# Changes to a minibinder against a peptidase S9 protein

The target was a bacterial peptidase S9 prolyl oligopeptidase catalytic domain-containing protein.

Target sequence: MAHDVKMLIEQLLCEGQLFDVGGCPAFLIMPAGKAESSPSPWVWYAPTKLADHPSPDHAWMFRQFLEAGFAIAGVDVGESYGNPQGRAVYAAFYETLCAQYGLSERACLFPQSRGGLMLYNWASEHARCVACIAGIFPVGDLRSYPGLKTACGAYGMSEDELAACLPEHNPVDRLAPLAKAGVPILHLHGDSDTVVPIEQNSGELARRYSKLGGTMELLIVPGKGHEIIPEFFECQALVDFVIRHAG

Starting binder sequence: GTLLFRYEYNPDTNEITVTIIDLDDGDEVEVVIDLDDPDSEVVVDRSGLRIEIDLDDEGRLRRRPTRTSV

All structures and binding effects described here were predicted by a model, not measured in experiments.

## L to W at position 4, Y to E at 9, R to Y at 60

The starting design, the initial reference, had no reliable pose, so its contacts were unknown. This variant changed binder L4 and Y9 in strand 1 and R60 in strand 6. It was predicted to bind more weakly, and its placement was also uncertain.

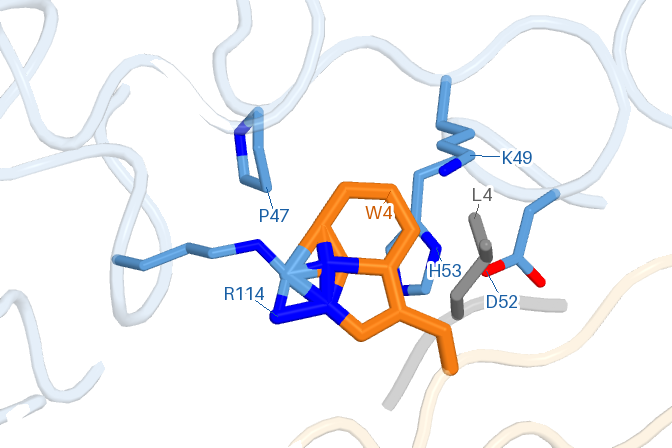
L to W at position 4 near target K49, D52 and H53, binders overlaid, with the old side chain gray, the new orange and target residues blue. Only one of the repeated predictions is pictured each time, with dashes for its possible hydrogen bonds; some don't hold up in repeat predictions, and the text doesn't count them.

## Y to E at position 9, L to I at 55

An acid replaced a ring in binder strand 1, and a leucine in strand 5 became its isomer. The pair came out behind in the prediction, with no dependable pose to explain why.

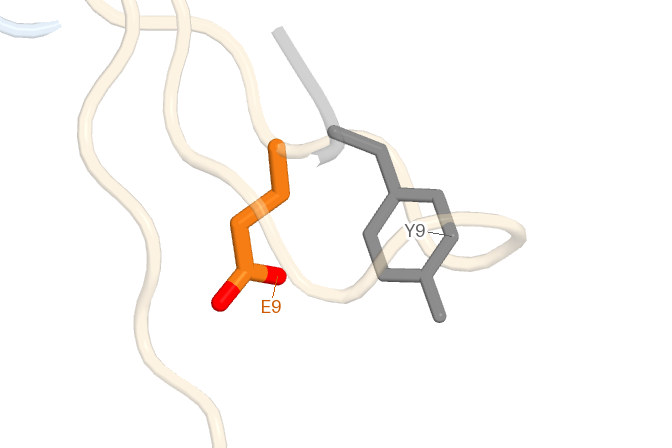
Y to E at position 9, binders overlaid, with no target residue close enough to draw.

## L to V at position 3, I to V at 16, R to M at 64

These changes shortened side chains in binder strands 1 and 2 and removed a charge from strand 6. They were predicted to weaken binding, and the interface stayed unresolved.

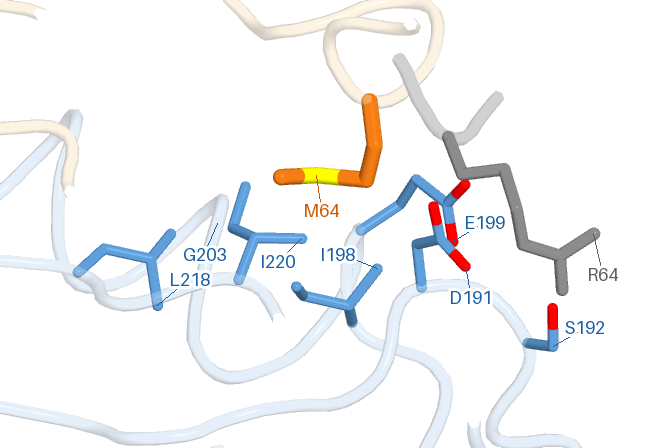
R to M at position 64, with target D191, I198 and I220.

## R to A at position 6, Y to I at 9

Binder strand 1 gave up a positive charge and an aromatic ring. The variant was a poorer predicted binder and could not be placed reliably.

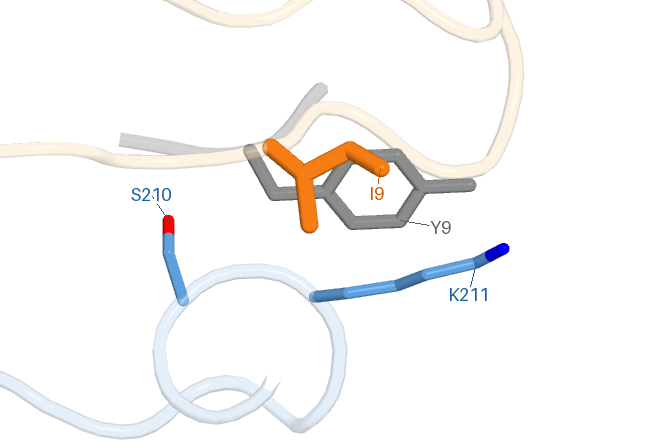
Y to I at position 9, with target S210 and K211.

## G to R at position 1, Y to H at 9

The binder's flexible first residue became arginine, and Y9 took a smaller ring. This was predicted to destabilize the complex, again without trustworthy contacts to interpret.

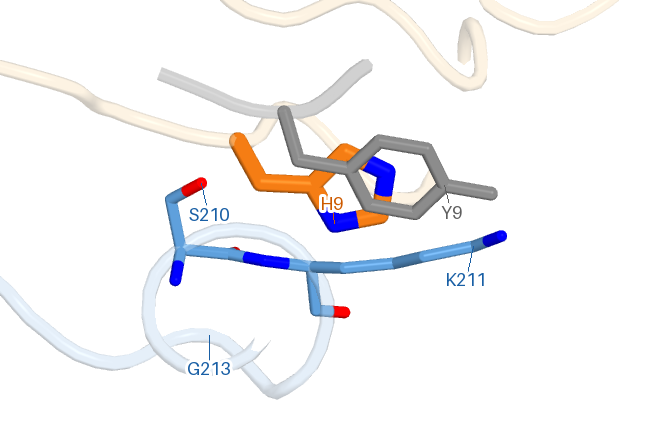
Y to H at position 9, with target S210, K211 and G213.

## L to D at position 4, F to D at 5

Two hydrophobic neighbors in binder strand 1 became acids. Predicted binding weakened, and the pose remained uncertain. Aspartate generally suits strands poorly, which may have contributed.

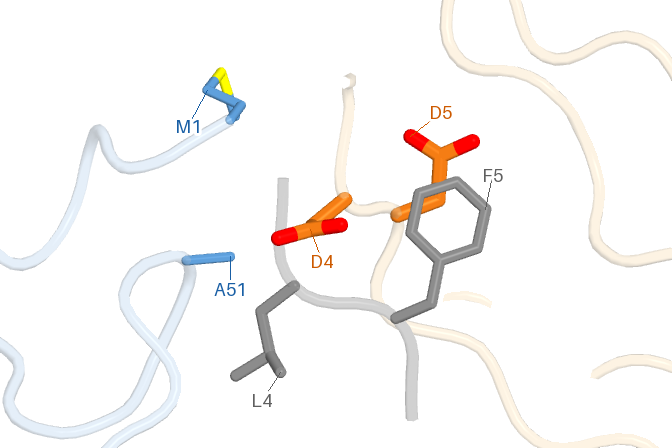
L to D at position 4 and F to D at 5, binders overlaid, with target M1 and A51.

## R to L at position 6, Y to R at 7

These changes moved a positive charge one place along binder strand 1 and removed a ring. The variant came out behind in the prediction, with no clear pose, so the starting design remained the reference.

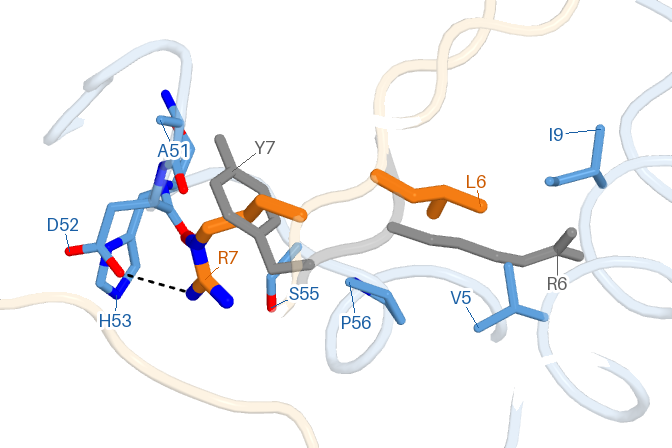
R to L at position 6 and Y to R at 7, binders overlaid, with target I9, D52 and H53.

## N to D at position 14, R to F at 63

Binder N14 in strand 2 and R63 in strand 6 had no assignable contacts. Replacing them was predicted to strengthen binding, and this variant became the reference.

The binder now had a well-defined pose. Its D14 formed a salt bridge with target K211, while F63 rested against target I198, G203 and I220. A ring plausibly suited this nonpolar patch better than a charge, especially as glycine leaves room for a bulky neighbor, but neither change was tested alone.

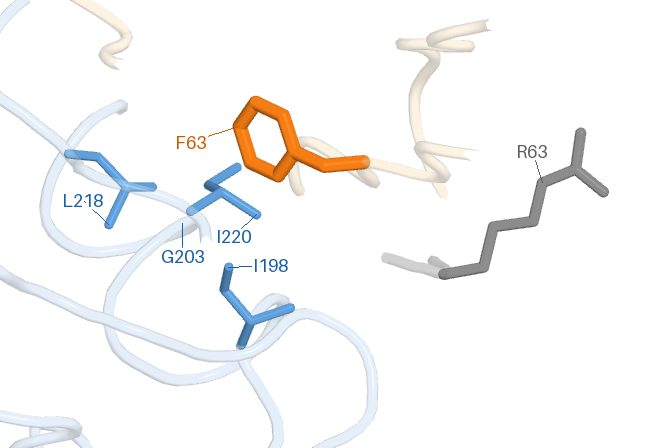
R to F at position 63, binders overlaid, with target I198, G203, L218 and I220.

## Y to K at position 7, G to V at 59

Binder Y7 lay against target A206 and L218, and the backbone of G59, in strand 6, hydrogen-bonded to target R207. The variant was predicted to bind far more weakly and lost its defined pose. Lysine may have brought charge onto a nonpolar surface, or valine may have strained a backbone shape available to glycine.

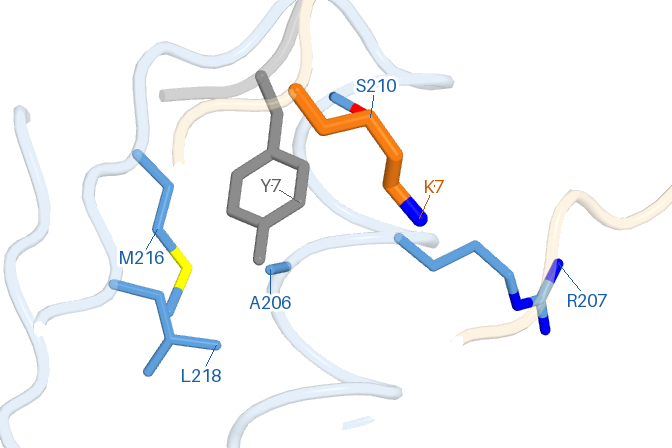
Y to K at position 7, with target A206, M216 and L218.

## I to M at position 16, P to A at 65

In strand 2, binder I16 touched target R207; in strand 6, P65 touched target D191. The variant came out far ahead in the prediction and became the reference.

Binder M16 reached both R207 and S210 on the target helix. A65 made a backbone hydrogen bond to target D191 and contacted target P222, as binder L3 now did too. Binder F5 lost its packing against target L218, and binder L23 against target L219. Methionine's flexible reach and the removal of proline's backbone constraint could each have helped.

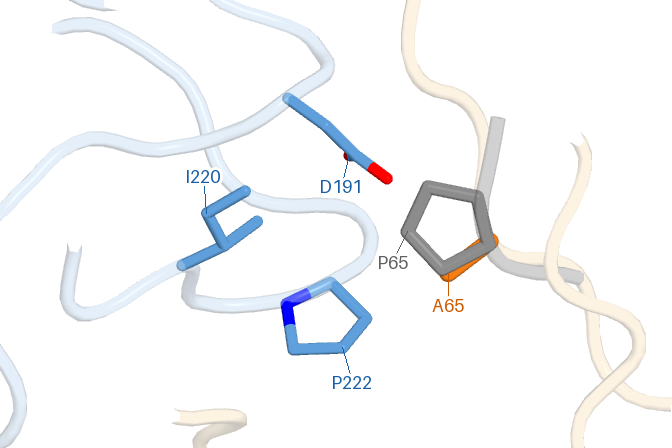
P to A at position 65, with target D191, I220 and P222.

## T to Q at position 2, L to I at 3, Y to R at 7

Binder T2, in a loop, touched target L219. L3 paired its backbone with target I220 and touched P222, while Y7 covered target A206 and L218. The changes were predicted to destabilize the complex greatly, and no reliable pose survived. As with lysine, a charge at position 7 was a plausible cause, though not an isolated one.

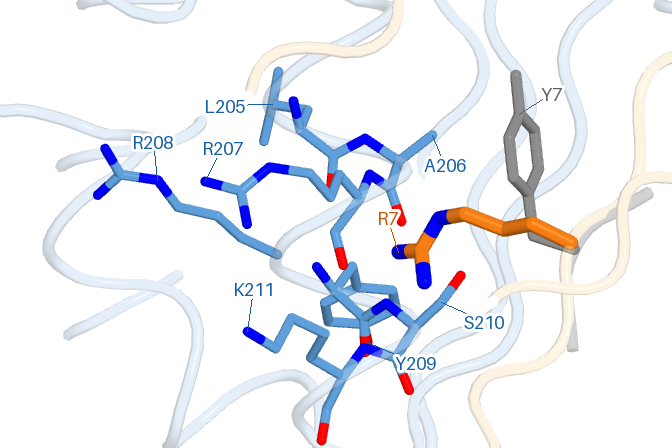
Y to R at position 7, laid onto the earlier pose, with target A206, R207 and S210.

## L to R at position 4, R to L at 60

Binder L4 lay across target E217 and L219, and R60 against target Q200 and E204. This variant was a much poorer predicted binder. R4 formed a salt bridge with target E217 and still touched L219, while L60 retained only target E204. These modest differences did not explain so large a loss, but a new salt bridge clearly did not guarantee a gain.

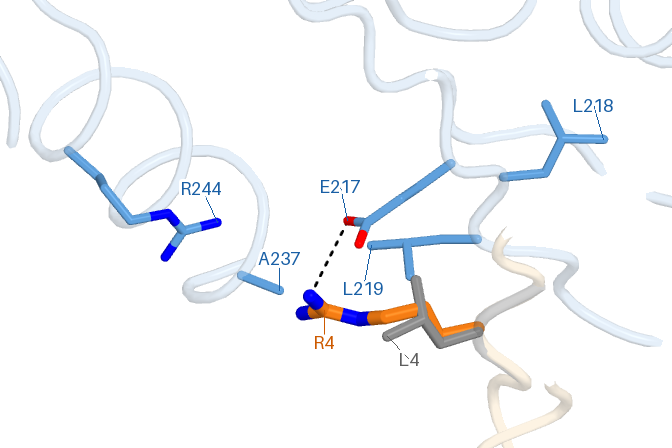
L to R at position 4, with target E217, L219 and R244.

## F to Y at position 5, Y to F at 7, R to L at 60

Binder F5 paired its backbone with target L218 and touched I220. Y7 met target A206 and L218, and R60 met target Q200 and E204. The variant was predicted to bind more tightly, and all three changes entered the reference.

Both rings kept their partners. Binder L60 touched target E199 as well as Q200 and E204, and binder L23 regained target L219. Losing the hydroxyl at position 7 may have suited its nonpolar surroundings. L60 had also appeared in the preceding variant, so its own contribution remained unclear.

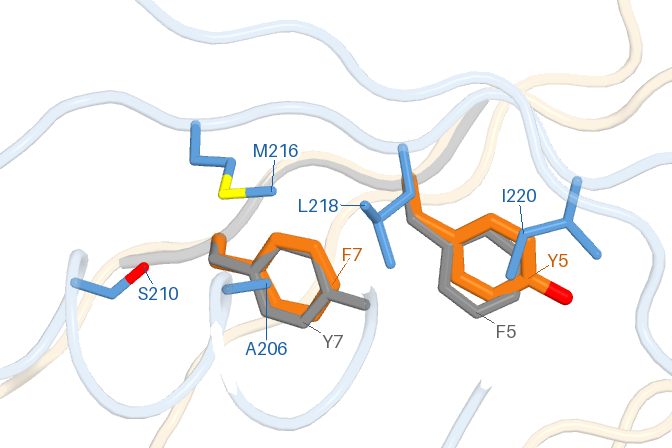
F to Y at position 5 and Y to F at 7, with target A206, L218 and I220.

## T to I at position 2, L to R at 4, R to S at 6

Binder T2 and L4 both touched target L219, and L4 also met target E217, the salt-bridge partner of binder R6. Predicted binding was essentially unchanged, and the reference stayed.

I2 reached target L219 and V221, R4 kept only L219, and S6 merely grazed target M216 and E217. Binder L23 lost its contact with L219. Added nonpolar contact may have offset the losses. Arginine at position 4 was evidently tolerable in this combination.

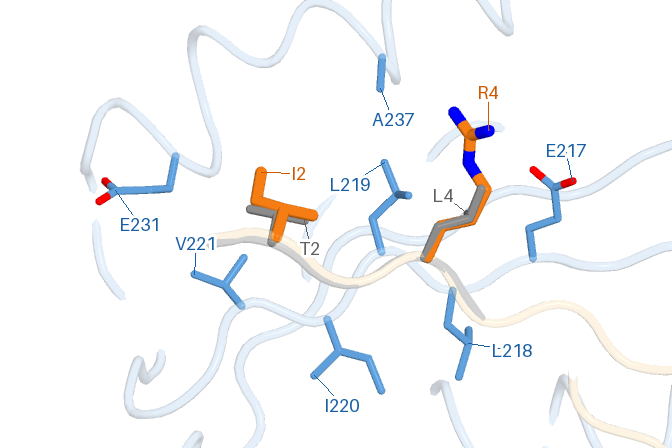
T to I at position 2 and L to R at 4, with target E217, L219 and V221.

## T to I at position 2, D to I at 56

Binder T2 touched target L219, whereas D56 in strand 5 had no lasting target contact. The changes were predicted to weaken binding. The binder adopted a different pose, with I56 on target L219 and I2 just brushing target R207. The new hydrophobic residue at 56 may have encouraged a competing arrangement.

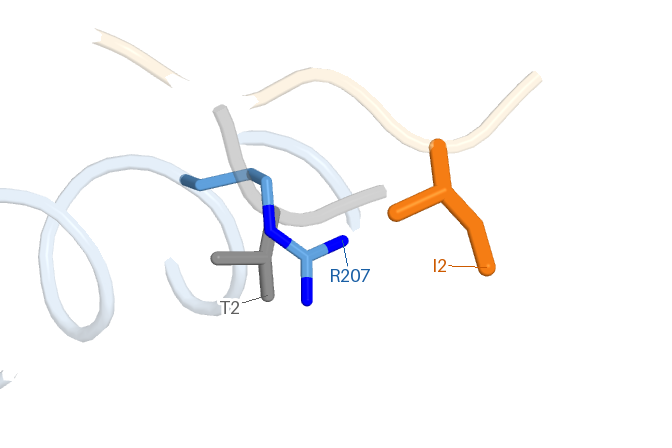
T to I at position 2, binders overlaid, with target R207.

## L to A at position 3, D to G at 14, R to M at 64

The side chain of binder L3 touched target P222, D14 paired with target K211, and R64 grazed target D191. The variant came out behind in the prediction.

A3 kept the backbone bond to target I220 but lost P222, G14 lost the salt bridge, and M64 remained marginal. Binder M16 left target R207 and S210, and A65 lost its bond to target D191. Binder F7 gained a backbone bond with target M216, and binder L35 met target R207 and K211, but these gains apparently did not compensate.

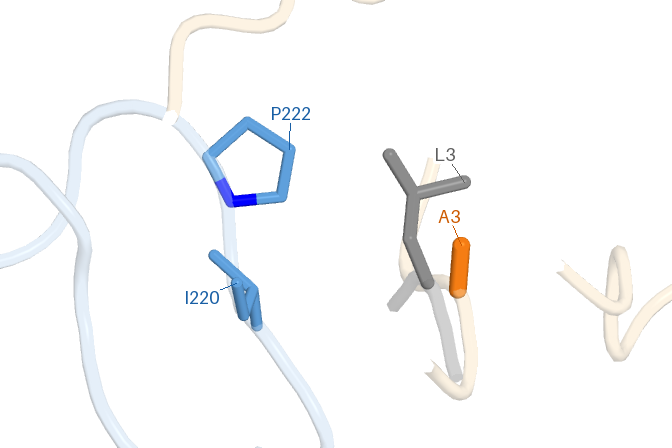
L to A at position 3, with target I220 and P222.

## L to Y at position 49, T to V at 66

Neither binder L49 in strand 5 nor T66 in strand 6 consistently touched the target. The variant came out about level in the prediction and was not carried forward. Y49 reached target P222, while V66 still lacked a partner. Binder L3 and A65 already contacted that proline, so further coverage perhaps added little.

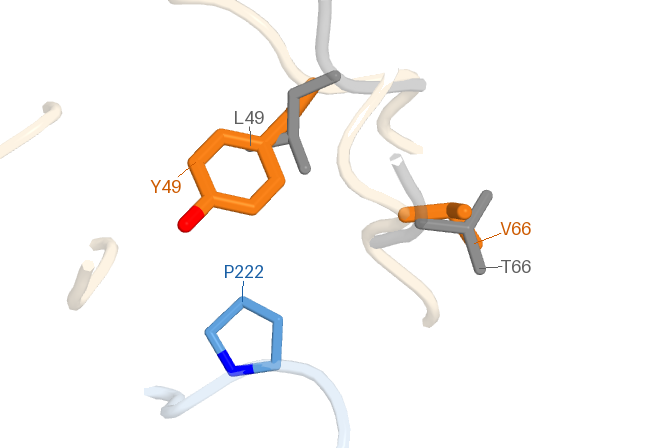
L to Y at position 49 and T to V at 66, with target P222.

## What the predictions favored

The best design carried D14 and F63, then M16 and A65, then Y5, F7 and L60. It was predicted to bind far more tightly than the start, with a confidently modelled interface.

Final binder sequence: GTLLYRFEYNPDTDEMTVTIIDLDDGDEVEVVIDLDDPDSEVVVDRSGLRIEIDLDDEGLLRFRATRTSV

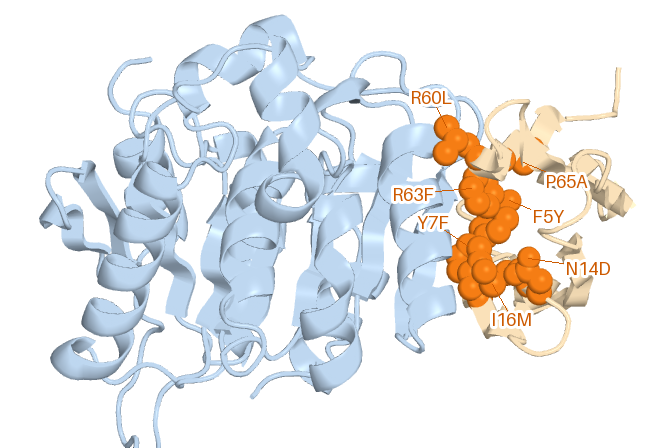
The final complex, with the target pale blue, the binder pale orange and side chains that differ from the start as orange spheres.

The predictions favored a binder strand paired with the target's strand, through backbone bonds from binder positions 3 and 5 to target I220 and L218. Along it, leucines at 3 and 4 and rings at 5 and 7 covered largely nonpolar surface. Binder strand 6 supplied an aromatic residue at 63 over target I198, G203, L218 and I220, and a small non-proline residue at 65 beside target D191.

Binder Y9, M16 and L60 laid sizeable uncharged side chains against the target's helical surface, while D14 and R6 met opposite charges on target K211 and E217.

Because changes came in groups, the cautions remained inferences. The predictions disfavored variants that put a positive charge at binder position 7, replaced Y9 or G59, placed acids at 4 and 5, trimmed L3 and D14, or made position 56 hydrophobic.